# Antibody substitutions at the surface of a Chloroflexota nucleotidyltransferase

The target is a nucleotidyltransferase from a Chloroflexota bacterium, possibly a single domain of it.

Target sequence: MTRLHTDHPLVQVETDLDGVPTLLRLNGVTHGEVGICNRWLVDDDWWREPVARHYYKLVTRDGLLCTVYLDEIRGTWHLERIFD

Starting antibody Fv: VH: QVQLQQSDAELVKPGASVKISCKASGYSFSRNAMHWVKQKPEQGLEWIGYIYISSGKEKYNEKFKGKATLTADKSSSTAYMQLNSLTSEDSAVYFCKMNPHDYWGQGTTLTVSS VL: DIVMTQSQKFMSTSLGNRVSVTCKASQNVEDGFAWFQQKPGQSPKTLIYSAYFQNSGVPDRFTGSGSGTDFTLTINNVQSEDLAEYFCQQIYELPFTFGGGTKLEIK

In silico complex, binder last:
Amino acid sequence: MTRLHTDHPLVQVETDLDGVPTLLRLNGVTHGEVGICNRWLVDDDWWREPVARHYYKLVTRDGLLCTVYLDEIRGTWHLERIFD
Amino acid sequence: QVQLQQSDAELVKPGASVKISCKASGYSFSRNAMHWVKQKPEQGLEWIGYIYISSGKEKYNEKFKGKATLTADKSSSTAYMQLNSLTSEDSAVYFCKMNPHDYWGQGTTLTVSS
Amino acid sequence: DIVMTQSQKFMSTSLGNRVSVTCKASQNVEDGFAWFQQKPGQSPKTLIYSAYFQNSGVPDRFTGSGSGTDFTLTINNVQSEDLAEYFCQQIYELPFTFGGGTKLEIK
Repeated sequence: MTRLHTDHPLVQVETDLDGVPTLLRLNGVTHGEVGICNRWLVDDDWWREPVARHYYKLVTRDGLLCTVYLDEIRGTWHLERIFD
Repeated sequence: QVQLQQSDAELVKPGASVKISCKASGYSFSRNAMHWVKQKPEQGLEWIGYIYISSGKEKYNEKFKGKATLTADKSSSTAYMQLNSLTSEDSAVYFCKMNPHDYWGQGTTLTVSS
Repeated sequence: DIVMTQSQKFMSTSLGNRVSVTCKASQNVEDGFAWFQQKPGQSPKTLIYSAYFQNSGVPDRFTGSGSGTDFTLTINNVQSEDLAEYFCQQIYELPFTFGGGTKLEIK
């Protein structure tokens, strides 16, 4: 079965017309002018649930470095990790 | 500005098949799941299934397996739902919906009448 | 399948009031939950996704709360354009199921 996982909290992400992140809102803080460090796709259903995710490693102007992903089935954005 | 344009209303006889289309414009079609939803006035909304465009993978609500077949044509940015062996119970408005931007088609009314 | 229950089918209110539309899931759906508005003759529109995030362009007077099994859509300062049907959906696990809907009438 396909299920959400709460260890990757939901976040708000704004995108350009091509779906590329331009702004991240995390814990009430807006992080504009994001830079894309890397991106990759995961499309896997061997784990008993379909996974279709588009991952982005982002850096913000204020120095936040993190990985977020779009769950392309549900249309939700998630924070995978913050780098320190 | 993204738009999902569905095909026109259909009036068909029992036992027929129909193919409802949903054309996307102003958006990258291949990176999305296209969802389909059935709406009847007294029975509310039912999720039919989705097709994930880039892989062609489909998932169906068990209630609609054998009734609905989902396909997509990337070159025309169009998704399709075929409904088979129509009965009066299939009379409804059918919507396509695309995430993450919450785009809904305008709906296609299907009337199955003898 | 997860059953989503909206116990009130109809609600009636006056302009400026606060109303609450409730939805109960038959099992824990965490934050995998959304609220939709459908005005007469129109397609549904997402009001709230992930239980409490307002969708783009949704007025601040619409708020979502709850998690797990009990969810509430609150409409503050009800306006005439809020005449609609409101329904919930869980997006926690397939098949994604909807509540039966709550029709809001405005006197």

The site spans strands and loops, mixing hydrophobic residues such as Leu10, Leu41 and Ile73 with charged ones such as Asp43, Glu72 and Arg74. Antibody residues are labelled heavy or light and numbered sequentially along each chain. Every structure and outcome here is computed, not measured. Each variant is made from, and compared with, the incumbent, the best design so far.

## The heavy-chain loops and light CDR3

Heavy Arg31→Tyr + heavy Ser55→Asn + heavy Glu58→Thr + light Glu93→Ser is predicted to be harmless, and the starting design remains the incumbent. Heavy Tyr31 rests against target His54, which arginine only grazed, and heavy Asn55 hydrogen-bonds to target Asp43. The other two positions make little or no contact. The pose also shifts, and the new contacts bring no net gain.

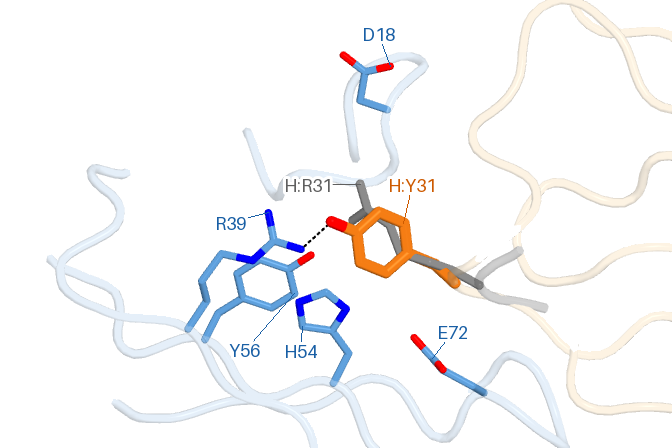
Heavy Arg31→Tyr near target Arg39, His54 and Glu72, with the old side chain gray, the new one orange and target residues blue. Each close-up shows one of several predicted models, with close polar atoms joined by dashes; the description keeps to bonds found in a majority of the models.

Heavy Arg31→Met + heavy Lys57→Gln scores about level with the incumbent. Methionine stays as peripheral as arginine. Heavy Gln57 gives up the lysine's salt bridges with target Asp43 and Asp45 and leans on target Pro50, suggesting that those bridges are replaceable.

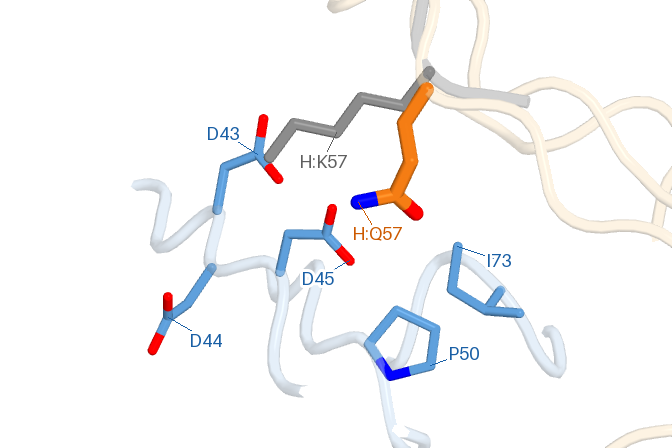
Heavy Lys57→Gln with target Asp43, Asp45 and Pro50.

Light Leu94→Tyr makes no appreciable difference in silico. The side chain trades target Thr2 for Glu49, while heavy Lys59 leaves target Pro50 to pair with the same glutamate. This edge appears to accept alternative arrangements.

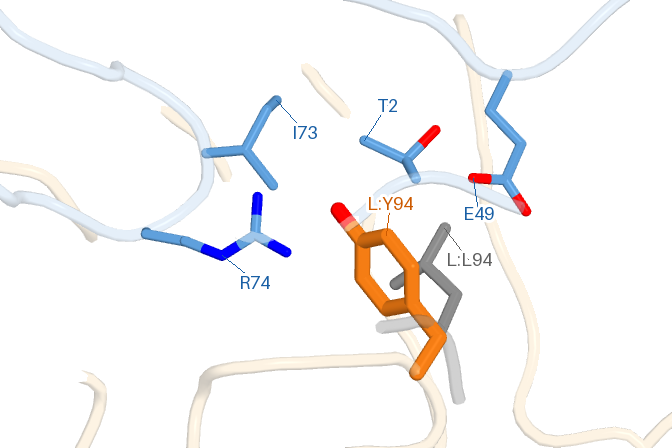
Light Leu94→Tyr with target Thr2 and Glu49.

Heavy Lys59→Gly + heavy Asn99→Leu + heavy Pro100→His + light Glu30→Thr underperforms in silico. Heavy Leu99 touches target Arg74 and Gly75, but its side chain cannot hydrogen-bond, and the bond to the target Ile73 backbone disappears. Heavy His100 loses the proline's fit against target Leu70 and Gly75, and the other substitutions loosen contact with target Pro50 and Thr6. Disruption of heavy CDR3 is a plausible cause, though it is not isolated.

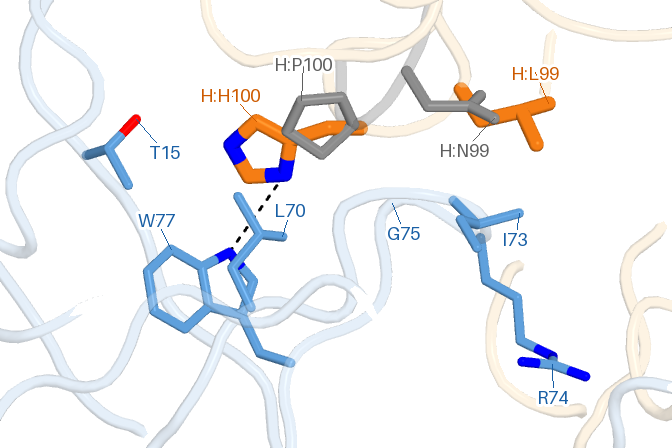
Heavy Asn99→Leu and Pro100→His with target Leu70, Ile73, Arg74 and Gly75.

Heavy Tyr52→Leu outperforms the starting design in silico and becomes the incumbent. Leucine keeps the contact with target Ala52 but drops the tyrosine's packing and hydrogen bond with target Glu72. These losses do not explain the gain; a smaller aliphatic side chain may simply fit more easily.

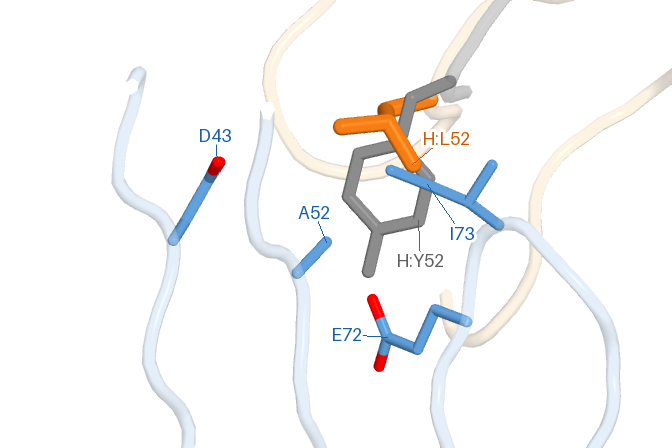
Heavy Tyr52→Leu with target Ala52, Glu72 and Ile73.

## Around the target's Glu72–Arg74 loop

Heavy Ser28→His + heavy Ala33→Lys + heavy Ser55→Arg + light Ile91→Gln is predicted to be very harmful, and the complex cannot be modelled reliably. In the incumbent, heavy Ala33 and light Ile91 make backbone hydrogen bonds with target Glu72 and Arg74, respectively, while both serines are peripheral. A long lysine so close to the target backbone may crowd the loop, but the cause is unresolved.

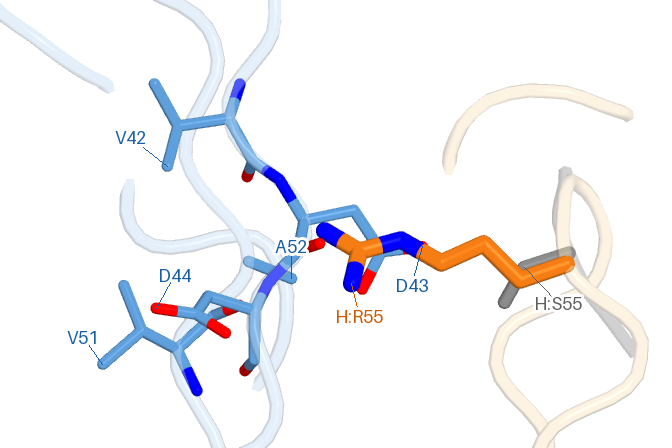
Heavy Ser55→Arg, overlaid on the incumbent's pose, near target Asp43 and Asp44.

Heavy Tyr50→Ser + light Phe53→Leu + light Leu94→Val + light Phe96→Trp is far inferior by the score, with no dependable binding geometry. Heavy Tyr50 and light Phe96 had flanked target Ile73, light Phe53 had covered target Val11 and Gln12, and light Leu94 had met target Pro50. Shrinking one wall around the isoleucine while enlarging the other could spoil its fit.

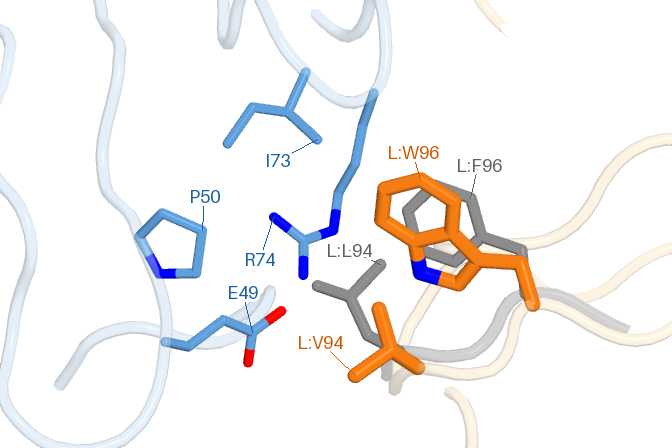
Light Phe96→Trp and Leu94→Val, overlaid on the incumbent's pose, with target Pro50, Ile73 and Arg74.

Heavy Asn32→Leu + heavy Leu52→Met + light Tyr49→Thr + light Leu94→Ile is neutral in silico, leaving the incumbent in place. Both new heavy-chain residues lie against target Glu72, with methionine abandoning target Ala52. Light Ile94 preserves the contact with target Pro50, and light Thr49 loses only a glancing approach to target Gln12. Nonpolar contact with a glutamate may offer little.

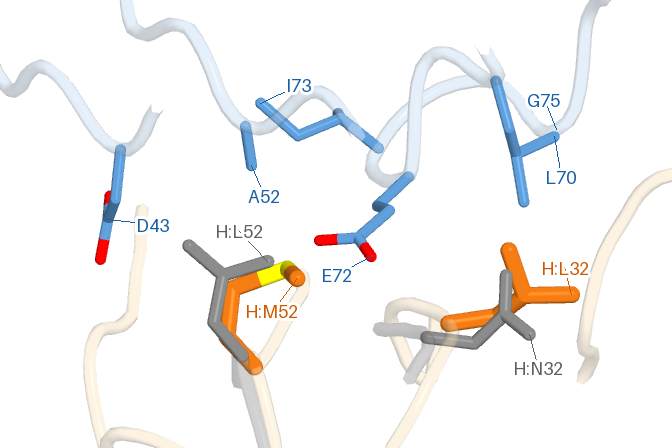
Heavy Leu52→Met and Asn32→Leu with target Ala52, Leu70 and Glu72.

## The CDR1 loops and their neighbours

Heavy Arg31→Tyr + light Gly32→Leu is predicted to be helpful, and both substitutions are carried forward. The arginine had hydrogen-bonded to the target Asp18 backbone but sat near the like charge of target Arg39. Tyrosine removes that probable repulsion and lies against target Leu41 and His54. Light Leu32 adds hydrophobic contact with target Leu10, and heavy Ser28 gains a backbone hydrogen bond with target Leu17. The same tyrosine appeared in an earlier neutral variant, so it cannot take sole credit.

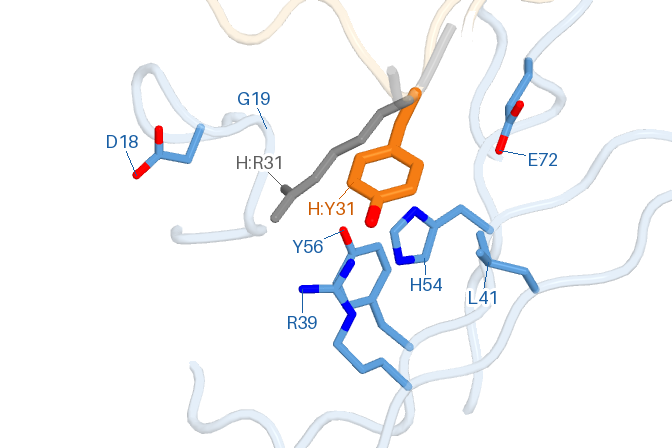
Heavy Arg31→Tyr with target Asp18, Arg39, Leu41 and His54.

Heavy Lys59→Gly + light Asp31→Pro leaves the score essentially unchanged and is not kept. Proline touches target Leu10 as aspartate did, while glycine again loses target Pro50, and some other heavy-chain packing lapses. The lysine appears dispensable here, which makes its removal a weaker explanation for the earlier decline.

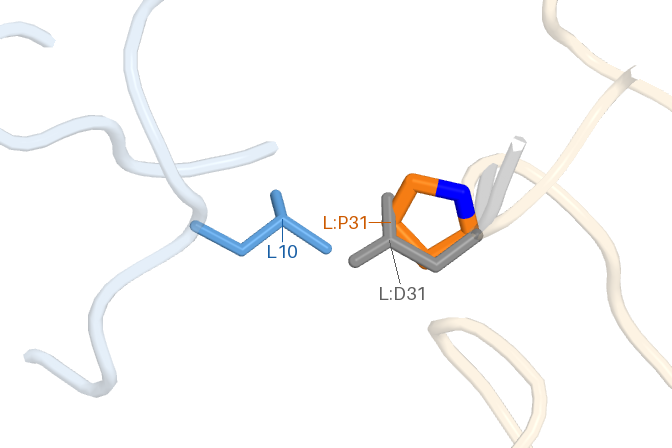
Light Asp31→Pro beside target Leu10.

Heavy Ser28→Asn + heavy Ser54→Arg + heavy His101→Lys + light Asp31→Lys is superior by the score and replaces the incumbent. Where serine hardly reached the target, heavy Arg54 lies along target Leu41 and forms salt bridges with Asp43 and Glu72, while heavy Lys57 loses its bridge to Asp43. Heavy Lys101 newly pairs with target Glu14. Heavy Asn28 retains the serine's contacts, and light Lys31 draws back from target Leu10. Charge complementarity probably contributes, although no substitution is tested alone.

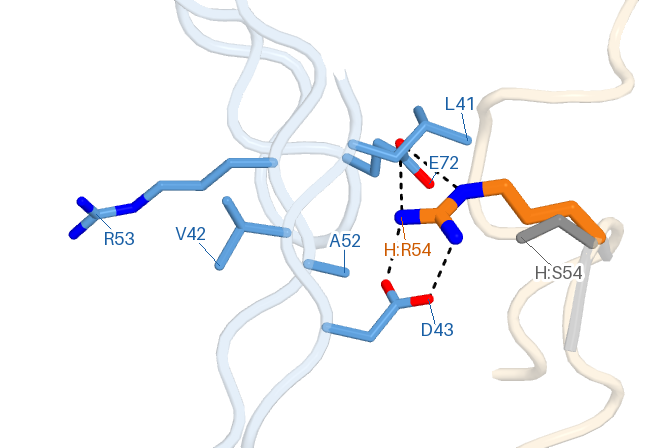
Heavy Ser54→Arg with target Leu41, Asp43 and Glu72.

Heavy Tyr31→Glu is predicted to be harmful. Glutamate turns the hydrogen bond with target Arg39 into a salt bridge but forfeits the ring's packing against target Leu41 and His54. This single substitution suggests that covering that surface is worth more than matching the nearby charge.

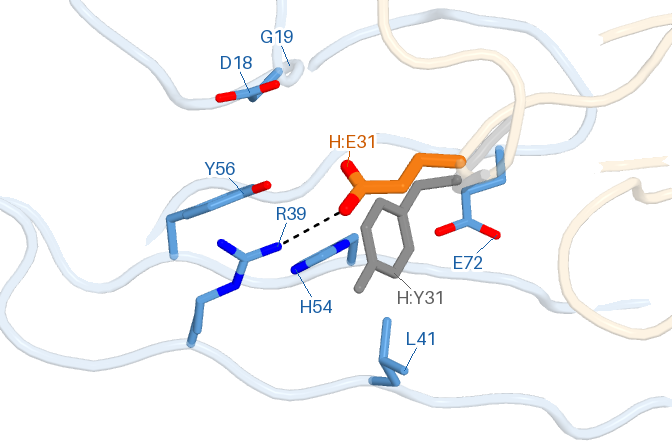
Heavy Tyr31→Glu with target Arg39, Leu41 and His54.

Heavy Tyr27→Ser + heavy Asn32→Thr + light Phe53→Thr + light Phe96→Val is inferior by the score. Heavy position 32 stays marginal, while the other substitutions replace aromatic rings with small side chains. Packing fades between heavy position 27 and target Leu17 and Gly19, light 53 and target Val11 and Gln12, and light 96 and target Ile73 and Arg74. The combined loss of surface is the likely cost.

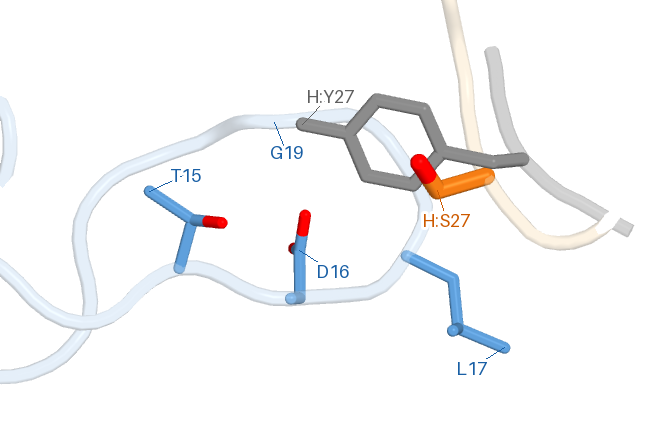
Heavy Tyr27→Ser with target Leu17 and Gly19.

## The CDR3 loops and the interface rim

Heavy Phe29→Ile + heavy Asn32→Ser + heavy Asp102→His + light Glu93→Ser outperforms the incumbent in silico and succeeds it. Unlike the aspartate, heavy His102 reaches target Gly75, resting against it and hydrogen-bonding to its backbone. The other substituted positions make little or no contact. Heavy Asn99 regains its bond to the target Ile73 backbone, while the heavy Ala33 bond with target Glu72 and the salt bridge to target Glu14 disappear. A better grip on the loop backbone may account for the gain.

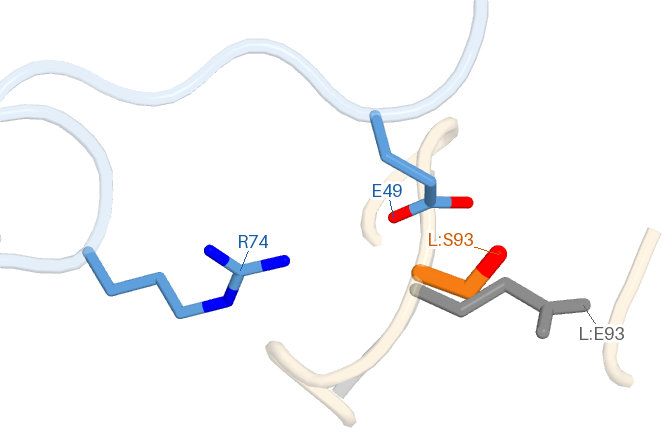
Light Glu93→Ser with target Glu49 and Arg74.

Heavy Tyr27→Arg + heavy Leu52→Tyr + light Leu32→Trp + light Phe53→His underperforms by a wide margin in silico and yields no trustworthy complex. The replaced residues had supplied packing against target Leu17, Ala52 and the Leu10–Gln12 stretch. Added bulk or polarity may disturb these patches, and the variant also reverses the favorable leucine substitution in the heavy chain, but individual effects cannot be separated.

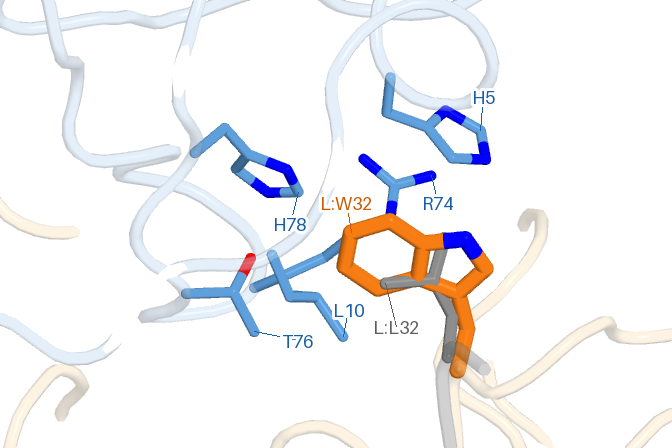
Light Leu32→Trp, overlaid on the incumbent's pose, near target Leu10, Arg74 and Thr76.

## The whole interface

The best design is the incumbent carrying heavy His102. It is far superior to the start by the score, and its interface is predicted with confidence.

Final design: VH: QVQLQQSDAELVKPGASVKISCKASGYNISYSAMHWVKQKPEQGLEWIGYILIRSGKEKYNEKFKGKATLTADKSSSTAYMQLNSLTSEDSAVYFCKMNPKHYWGQGTTLTVSS VL: DIVMTQSQKFMSTSLGNRVSVTCKASQNVEKLFAWFQQKPGQSPKTLIYSAYFQNSGVPDRFTGSGSGTDFTLTINNVQSEDLAEYFCQQIYSLPFTFGGGTKLEIK

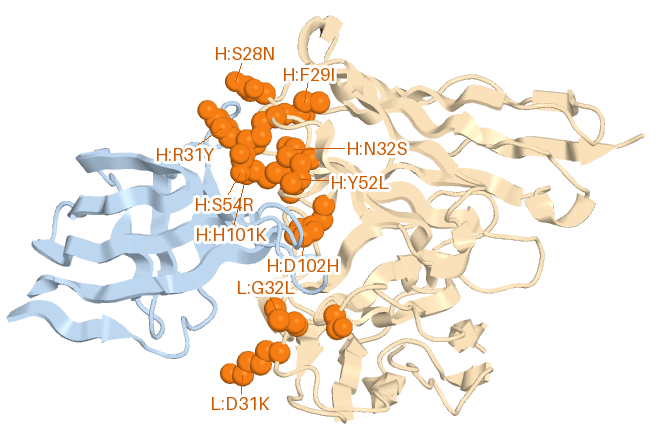
The final complex, with the target pale blue, the antibody pale orange and side chains that differ from the start as orange spheres.

The predictions favor enclosing the target's Ile73–Gly75 segment. Heavy His35, Asn99 and His102 offer polar groups to its backbone, the backbones of light Ile91 and Tyr92 bond to target Arg74, and heavy Tyr50 and light Phe96 provide aromatic walls around target Ile73.

Around this core, single substitutions support leucine over tyrosine at heavy 52 and tyrosine over glutamate at heavy 31. Evidence from combined substitutions favors arginine at heavy 54 for target Asp43 and Glu72, an aromatic ring at heavy 27 for target Leu17, and hydrophobic side chains at light 32 and 53 for target Leu10 and Val11. Heavy 57 and 59 and light 94 appear more permissive. The predictions argue against removing several aromatic contacts together, resizing the walls around target Ile73, or giving up packing at heavy 31 for a salt bridge.